# Designing a nanobody against RRP4

The target is exosome complex component RRP4 homolog (RRP4) from Arabidopsis thaliana.

Target sequence: MVMRKLQLPLSQTQKVRFERAIERLQSLSSSANSDASVIVTDSIPVNHDDAFLKGHGTSEVDGELLATVCGVVERVDKLVYVRTLRARYKPEVGDIVVGRVIEVAQKRWRVELNFNQDGVLMLSSMNMPDGIQRRRTSVDELNMRNIFVEHDVVCAEVRNFQHDGSLQLQARSQKYGKLEKGQLLKVDPYLVKRSKHHFHYVESLGIDLIIGCNGFIWVGEHVEVRDPMAIDDQKDEEMISSSSTGKEQSHIPLETRQTICRIGNAIRVLSNLGFTVTLEVIMETVNLSNSKNIDIHDMLGSEFHVVVAENEAERRRTKRKK

Starting nanobody, numbered sequentially: QVQLVESGGGLVQAGGSLRLSCAASGRTFSYYGMAWFRRAPGKEREFVAAITWSGDSTYYTDSVKGRFTISRDHAKNTVSLQMNSLRPEDTAVYYCAAQSYWLFDYSEYDYWGQGTRVTVSA

Modelled complex:
Amino acid sequence: MVMRKLQLPLSQTQKVRFERAIERLQSLSSSANSDASVIVTDSIPVNHDDAFLKGHGTSEVDGELLATVCGVVERVDKLVYVRTLRARYKPEVGDIVVGRVIEVAQKRWRVELNFNQDGVLMLSSMNMPDGIQRRRTSVDELNMRNIFVEHDVVCAEVRNFQHDGSLQLQARSQKYGKLEKGQLLKVDPYLVKRSKHHFHYVESLGIDLIIGCNGFIWVGEHVEVRDPMAIDDQKDEEMISSSSTGKEQSHIPLETRQTICRIGNAIRVLSNLGFTVTLEVIMETVNLSNSKNIDIHDMLGSEFHVVVAENEAERRRTKRKK
Amino acid sequence: QVQLVESGGGLVQAGGSLRLSCAASGRTFSYYGMAWFRRAPGKEREFVAAITWSGDSTYYTDSVKGRFTISRDHAKNTVSLQMNSLRPEDTAVYYCAAQSYWLFDYSEYDYWGQGTRVTVSA
């Protein structure tokens, strides 16, 4: 049995509490939301009407199949097993991803995605800043650095696989593009489940949360999606002032910065513990930090990790099967 | 209150290397995002590199990617900037800065050091 180890100093009482929480999680069933990823003690959905065989990384407790290791559930005929995930992102067409620009090349950007090859975003595969569909020109190629430069964080969609195995990305919707004034969090891809909703707006806090299928997560100040019909009066200013506008608008209220950091630290703690990262679990962890009066700076400490593990064990205990 | 003190600046020939160090006072150093900025003569201060308080993410301005490496040592309360393949345009006063609530592409920093001069001769 292989478990993710915390590299935090624990006091003797914290160690006992943590071990008890982990043991309880291992003994309890939990609702798995997909076949893609599980953590230790997650329930693995099976059709109880059909026969199945327990494979590596699974154990049956009280009529439920549980994961005994972290990884991805795989099903081959009747066999159900967990393949351990220390692997990079495994792309699927249509995945929403978050990445970092690593190269501005001719007619394209290379984007790091935690994949064994880079993503490629072609100039032709994105909306032009002015919103007008037109042929790309040599002037557009010379101005690519006005759109993205190296270091920029971007959101895109996996369009296809290129012949050499690299990912072809696209950003043809207003929800894709450059991400600014936030934090990029990198978690193991198996902690993220594919869903219909990877873009989240937490309206009460003014925060955008983008959970990339590649395990890259963005938390930032909310940015209104621009209506393409509203660009007429601002067209020239947008082309000229994009970088300077960002520079002059870089101030973020302290409360917003604190909120982004608290959410980011919640994600870091969940990742360290090997828990699935969803909007619900993230916000529960944030609320827990507030209810326990844990300062943002103390969230990465040993006590809060123990508190989160204990809370997850209790949450799963109170969850009822059918 | 956090106080930041830079060291390691000096004169170096183009292509050479320097390692800057920033010592921080205060128990909260481990909880600050740290950055290096630089100011060339006659220019505004510009971002160079940043590292999160956990050390799990680093960020670099384009002109230094692949040449500079930011790192931190929690036991010694220091952050370092390893500068390799130095160029004359890297000549500047380098400042260590700390941000209590670090955000990508956000230029407001709460605490600043006095700066250390780096001169790269042709």

All structures and binding outcomes here are computed predictions, not measurements.

## CDR2 and the middle of CDR3

Step 1. Binder Tyr59 rests on target Arg100 and His151, and binder Tyr106 on target His251, Ile252 and Arg257. Does Tyr59Phe with Tyr106Pro enhance binding?

Prediction: No, it greatly reduces binding, and the starting design stays. No reliable pose emerges. Losing the Tyr106 ring may contribute, but neither change is isolated.

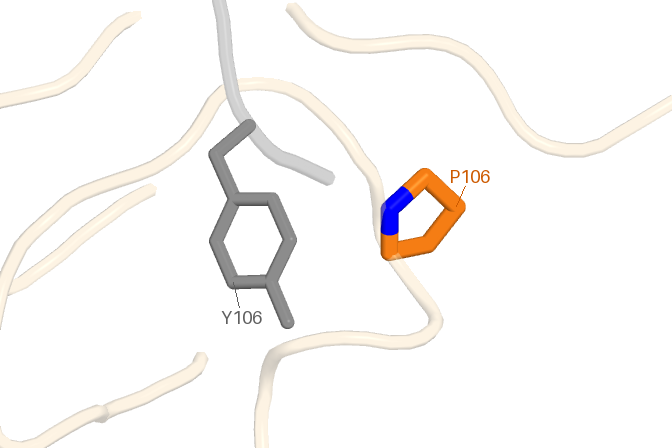
Tyr106Pro, old side chain gray and new orange, with no target residue (blue elsewhere) close enough to draw. The close-ups each come from a single predicted structure, whose polar contacts are dashed; the text goes by what most predictions agree on, which may be fewer bonds.

Step 2. Binder Asp105 sits near the like-charged target Glu180. What does Asp105Thr with Tyr59Phe mean for target engagement?

Prediction: Probably no change, so neither is kept. Thr105 hydrogen-bonds to the backbone of target Lys181, while Phe59 only grazes target His151. Gains and losses may cancel.

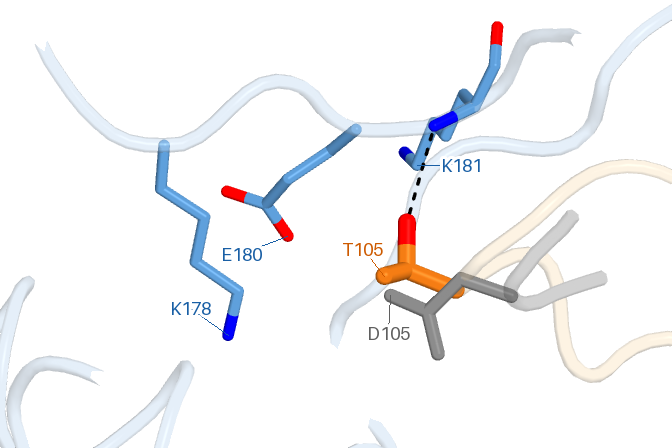
Asp105Thr with target Lys178, Glu180 and Lys181.

Step 3. Binder Ser57 has no steady contact, and Asp105 still neighbors target Glu180. Is the binder worse after Ser57Tyr and Asp105Gly?

Prediction: No, it binds better and becomes the best design so far. Tyr57 finds no steady partner, Gly105 brushes target Glu180 and Lys181, and binder Phe104 gains packing against target Gln183 and Leu184. Relieved charge repulsion is plausible, though either change could be responsible.

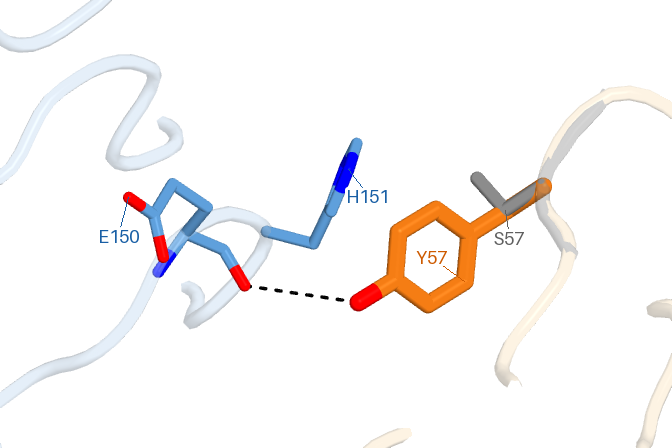
Ser57Tyr with target Glu150 and His151, the old binder overlaid on the new pose.

Step 4. Binder Tyr57 and Tyr59 now lack steady contacts, and Gly105 skims target Glu180 and Lys181. Do Tyr57Ser, Tyr59Phe and Gly105Ser make a stronger or weaker binder?

Prediction: Much weaker, so all are dropped. The pose is uncertain, and the sparse earlier contacts do not explain why.

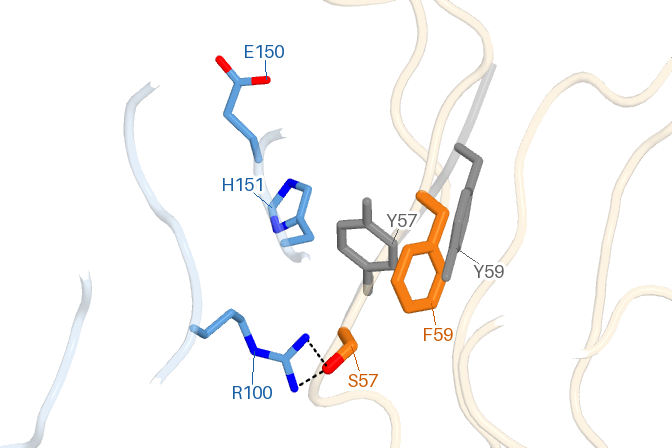
Tyr57Ser and Tyr59Phe with target Arg100, Glu150 and His151.

## CDR2, CDR1 and the flanks of CDR3

Step 5. Binder Thr52 has no steady contact, while the Ser100 backbone hydrogen-bonds to target Arg257. Where does Thr52Ser with Ser100Pro stand against the best design so far?

Prediction: Level with it, and not kept. Ser52 stays unengaged, and Pro100 trades the hydrogen bond for packing against target Leu254, perhaps an even exchange.

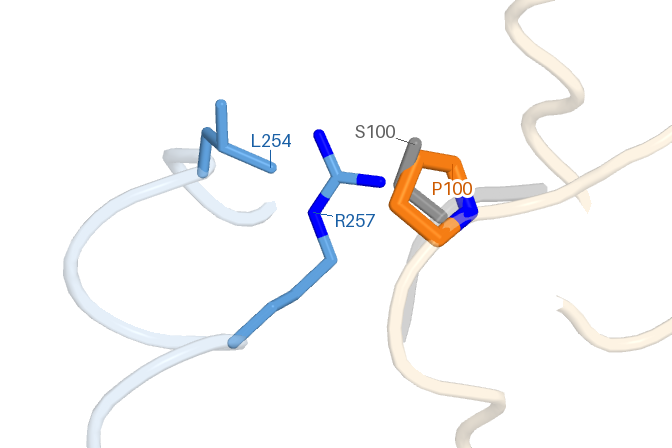
Ser100Pro with target Leu254 and Arg257.

Step 6. Binder Tyr57 has no regular partner. Does Tyr57Glu enhance binding?

Prediction: No, binding is essentially unaltered, and Tyr57 stays. Glu57 forms salt bridges with target Arg100 and Lys186, but binder Phe104 loses target Gln183 and Leu184. That loss, or the cost of stripping water from charges, may offset the bridges.

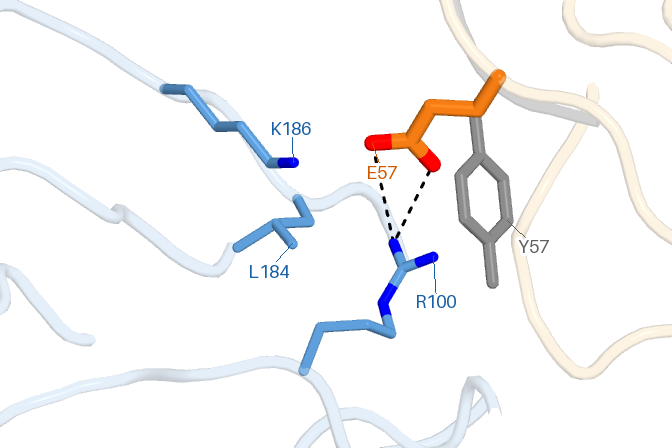
Tyr57Glu with target Arg100, Leu184 and Lys186, the old binder overlaid.

Step 7. Binder Tyr31 hydrogen-bonds to target Asn265 and lies against His297. Binder Tyr57 is unengaged, and Ser100 holds target Arg257. How do Tyr31Glu, Tyr57Ser and Ser100Pro affect engagement?

Prediction: Probably far weaker engagement, so none is kept. No dependable pose remains. A charge may suit the Tyr31 site poorly, but the other changes cloud that inference.

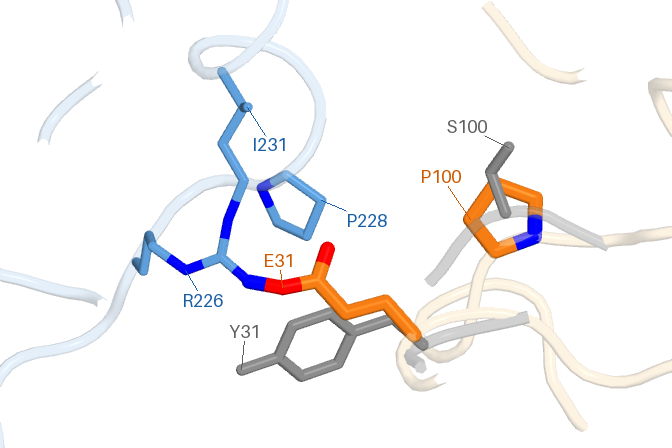
Tyr31Glu and Ser100Pro with target Arg226, Pro228 and Ile231, the old binder overlaid.

Step 8. Binder Ser100 bonds to target Arg257, while binder Tyr111 has no steady contact. Is the binder worse after Ser100Pro and Tyr111Ser?

Prediction: Yes, it binds far worse, and the pair is dropped. Its placement is unreliable. Proline is tolerated in step 5, so its rigidity may matter only in some sequence contexts.

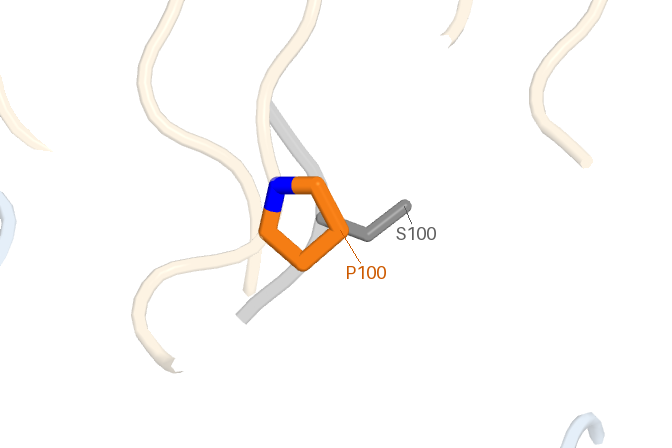
Ser100Pro, the old binder overlaid, with no target residue near enough to draw.

Step 9. Starting from those same contacts, is Ser100Ala with Tyr111Ser a stronger or weaker binder than the best design so far?

Prediction: Stronger, and both changes carry forward. Ala100 keeps the backbone bond to target Arg257, Ser111 is unengaged, and binder Leu103 gains target Ile252. Only position 100 differs from step 8, suggesting that alanine fits this version of the loop better than proline.

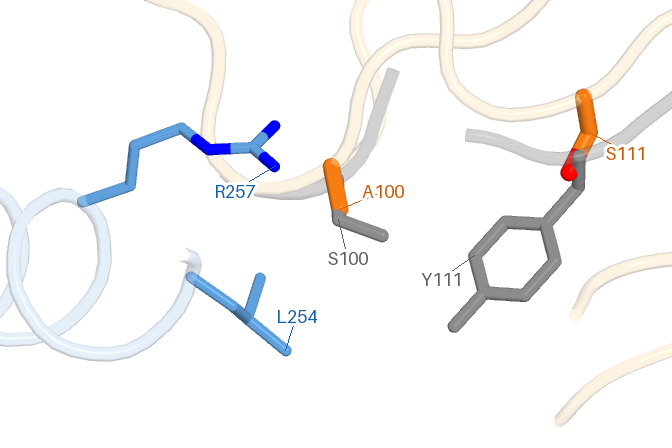
Ser100Ala and Tyr111Ser with target Leu254 and Arg257.

## CDR1 and the tip of CDR3

Step 10. Binder Tyr31 now lies against target Cys261, Ile296 and His297, hydrogen-bonding to Asn265 and the Ile296 backbone. Where does Tyr31His stand against the best design so far?

Prediction: Level with it, so Tyr31 stays. His31 packs against target Ile296 and His297 and bonds to the latter's backbone. One polar ring apparently substitutes for another.

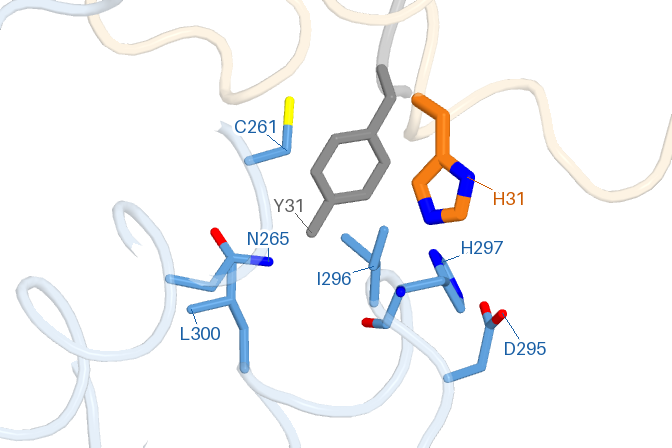
Tyr31His with target residues including Cys261, Asn265, Ile296 and His297.

Step 11. Binder Tyr31 retains those contacts, Gln99 grazes target Arg257, and binder Leu103 nestles among target Lys181, Gly182, Ile252, Arg257 and Ile260. Do Tyr31Met, Gln99Asp and Leu103His enhance binding?

Prediction: No, they sharply reduce it and are dropped. No trustworthy pose emerges. Polar histidine may fit the leucine's niche badly, though no change is isolated.

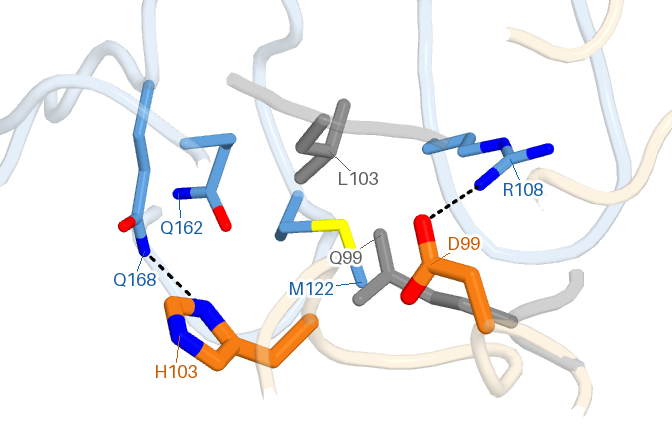
Leu103His and Gln99Asp with target Arg108, Met122, Gln162 and Gln168, the old binder overlaid.

## Around target Arg268 and Arg257

Step 12. Binder Thr52 is unengaged, Trp53 leans on target Arg268, and binder Ala100 bonds through its backbone to target Arg257. What do Thr52Ser, Trp53Glu and Ala100Pro do to engagement?

Prediction: Probably no change, so none is kept. Ser52 remains unengaged, Glu53 forms a salt bridge with target Arg268, and Pro100 retains the backbone bond. Binder Leu103 loses target Ile252, and lost packing may balance the bridge.

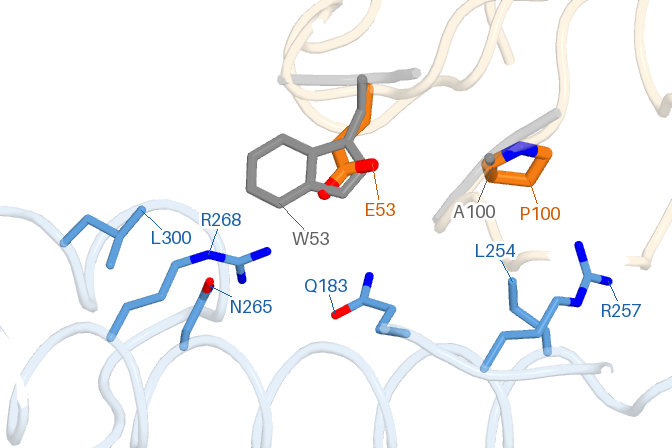
Trp53Glu and Ala100Pro with target residues including Leu254, Arg257 and Arg268.

Step 13. With the same starting contacts, is the binder worse after Thr52Ser, Trp53Asp and Ala100Ser?

Prediction: No, it binds far better and becomes the best design so far. Neither Ser52 nor Asp53 touches the target steadily, and Ser100 keeps the backbone bond. Binder Tyr57 gains target His151 and loses Lys186. These contacts do not explain so large a gain.

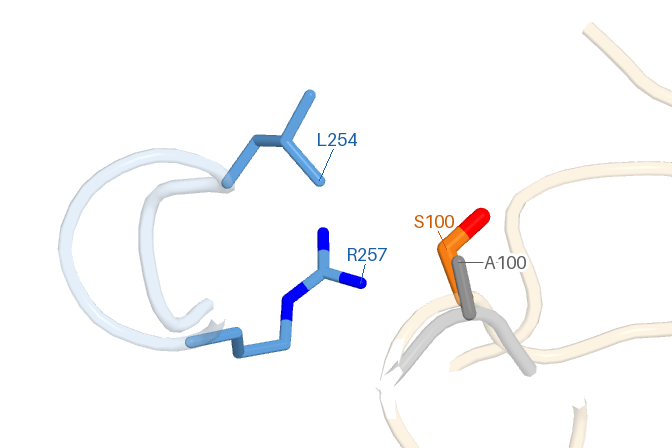
Ala100Ser with target Leu254 and Arg257.

Step 14. Binder Ser100 bonds to target Arg257, and binder Tyr109 lacks a steady partner. Is Ser100Pro with Tyr109Trp stronger or weaker?

Prediction: Neither, it is about on par and is not kept. Pro100 retains the bond and adds packing against target Leu254, while Trp109 is unengaged. Binder Arg27 reaches target Asp295 and His297, but binder Tyr101 loses target Ile296, possibly offsetting the gains.

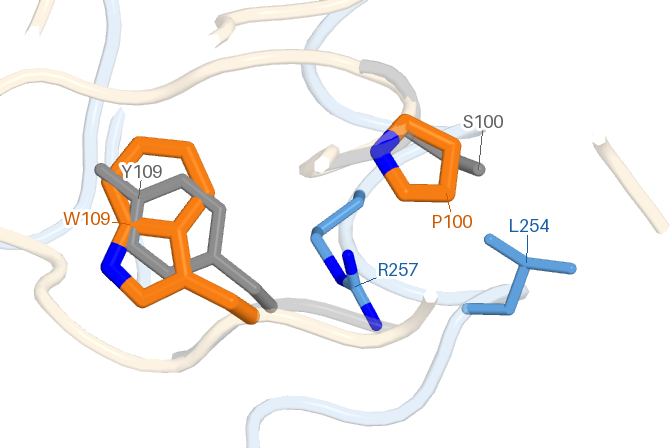
Ser100Pro and Tyr109Trp with target Leu254 and Arg257.

## The whole interface

The best design overall comes from step 13. It carries Thr52Ser, Trp53Asp, Ser57Tyr, Asp105Gly and Tyr111Ser, and is predicted to bind far better than the start.

Final sequence: QVQLVESGGGLVQAGGSLRLSCAASGRTFSYYGMAWFRRAPGKEREFVAAISDSGDYTYYTDSVKGRFTISRDHAKNTVSLQMNSLRPEDTAVYYCAAQSYWLFGYSEYDSWGQGTRVTVSA

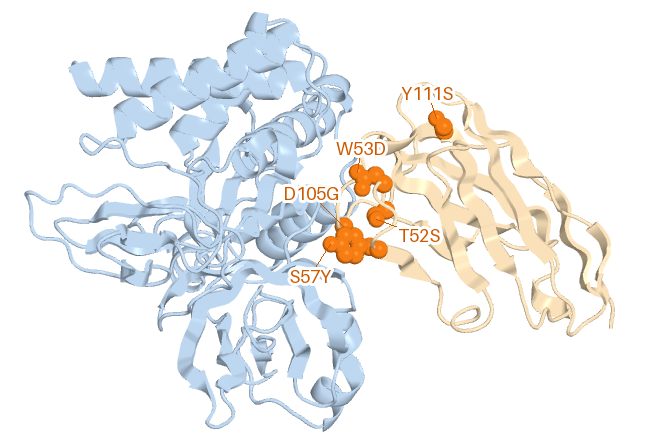
The final complex, target pale blue and binder pale orange, with changed side chains as orange spheres.

The predictions favor a hydrophobic and aromatic CDR3 core, though none of its residues is varied alone. Binder Tyr101 lies along the target helix from Leu254 to Cys261, and binder Leu103 fits between target Lys181 and Ile260. Binder Phe104 meets target Val153, Leu184 and Trp218 while pairing backbones with Lys181 and Gly182. Binder Tyr106 covers target His251 and Ile252. Target Arg257 is held by the binder's Ser100 backbone and acidic Asp110.

Around this core, the predictions favor a polar ring at binder position 31, tyrosine or glutamate at 57, and serine or alanine at 100. They also favor the small binder residues Ser52, Asp53, Gly105 and Ser111, each supported only in combination.

They disfavor combinations that replace Leu103 with histidine, Tyr106 with proline, or Tyr31 with a ringless residue, and those that restore Ser57. An acid beside target Glu180 may also be worth avoiding. Proline at binder position 100 brings no predicted gain and is tolerated only in variants that also carry Ser52.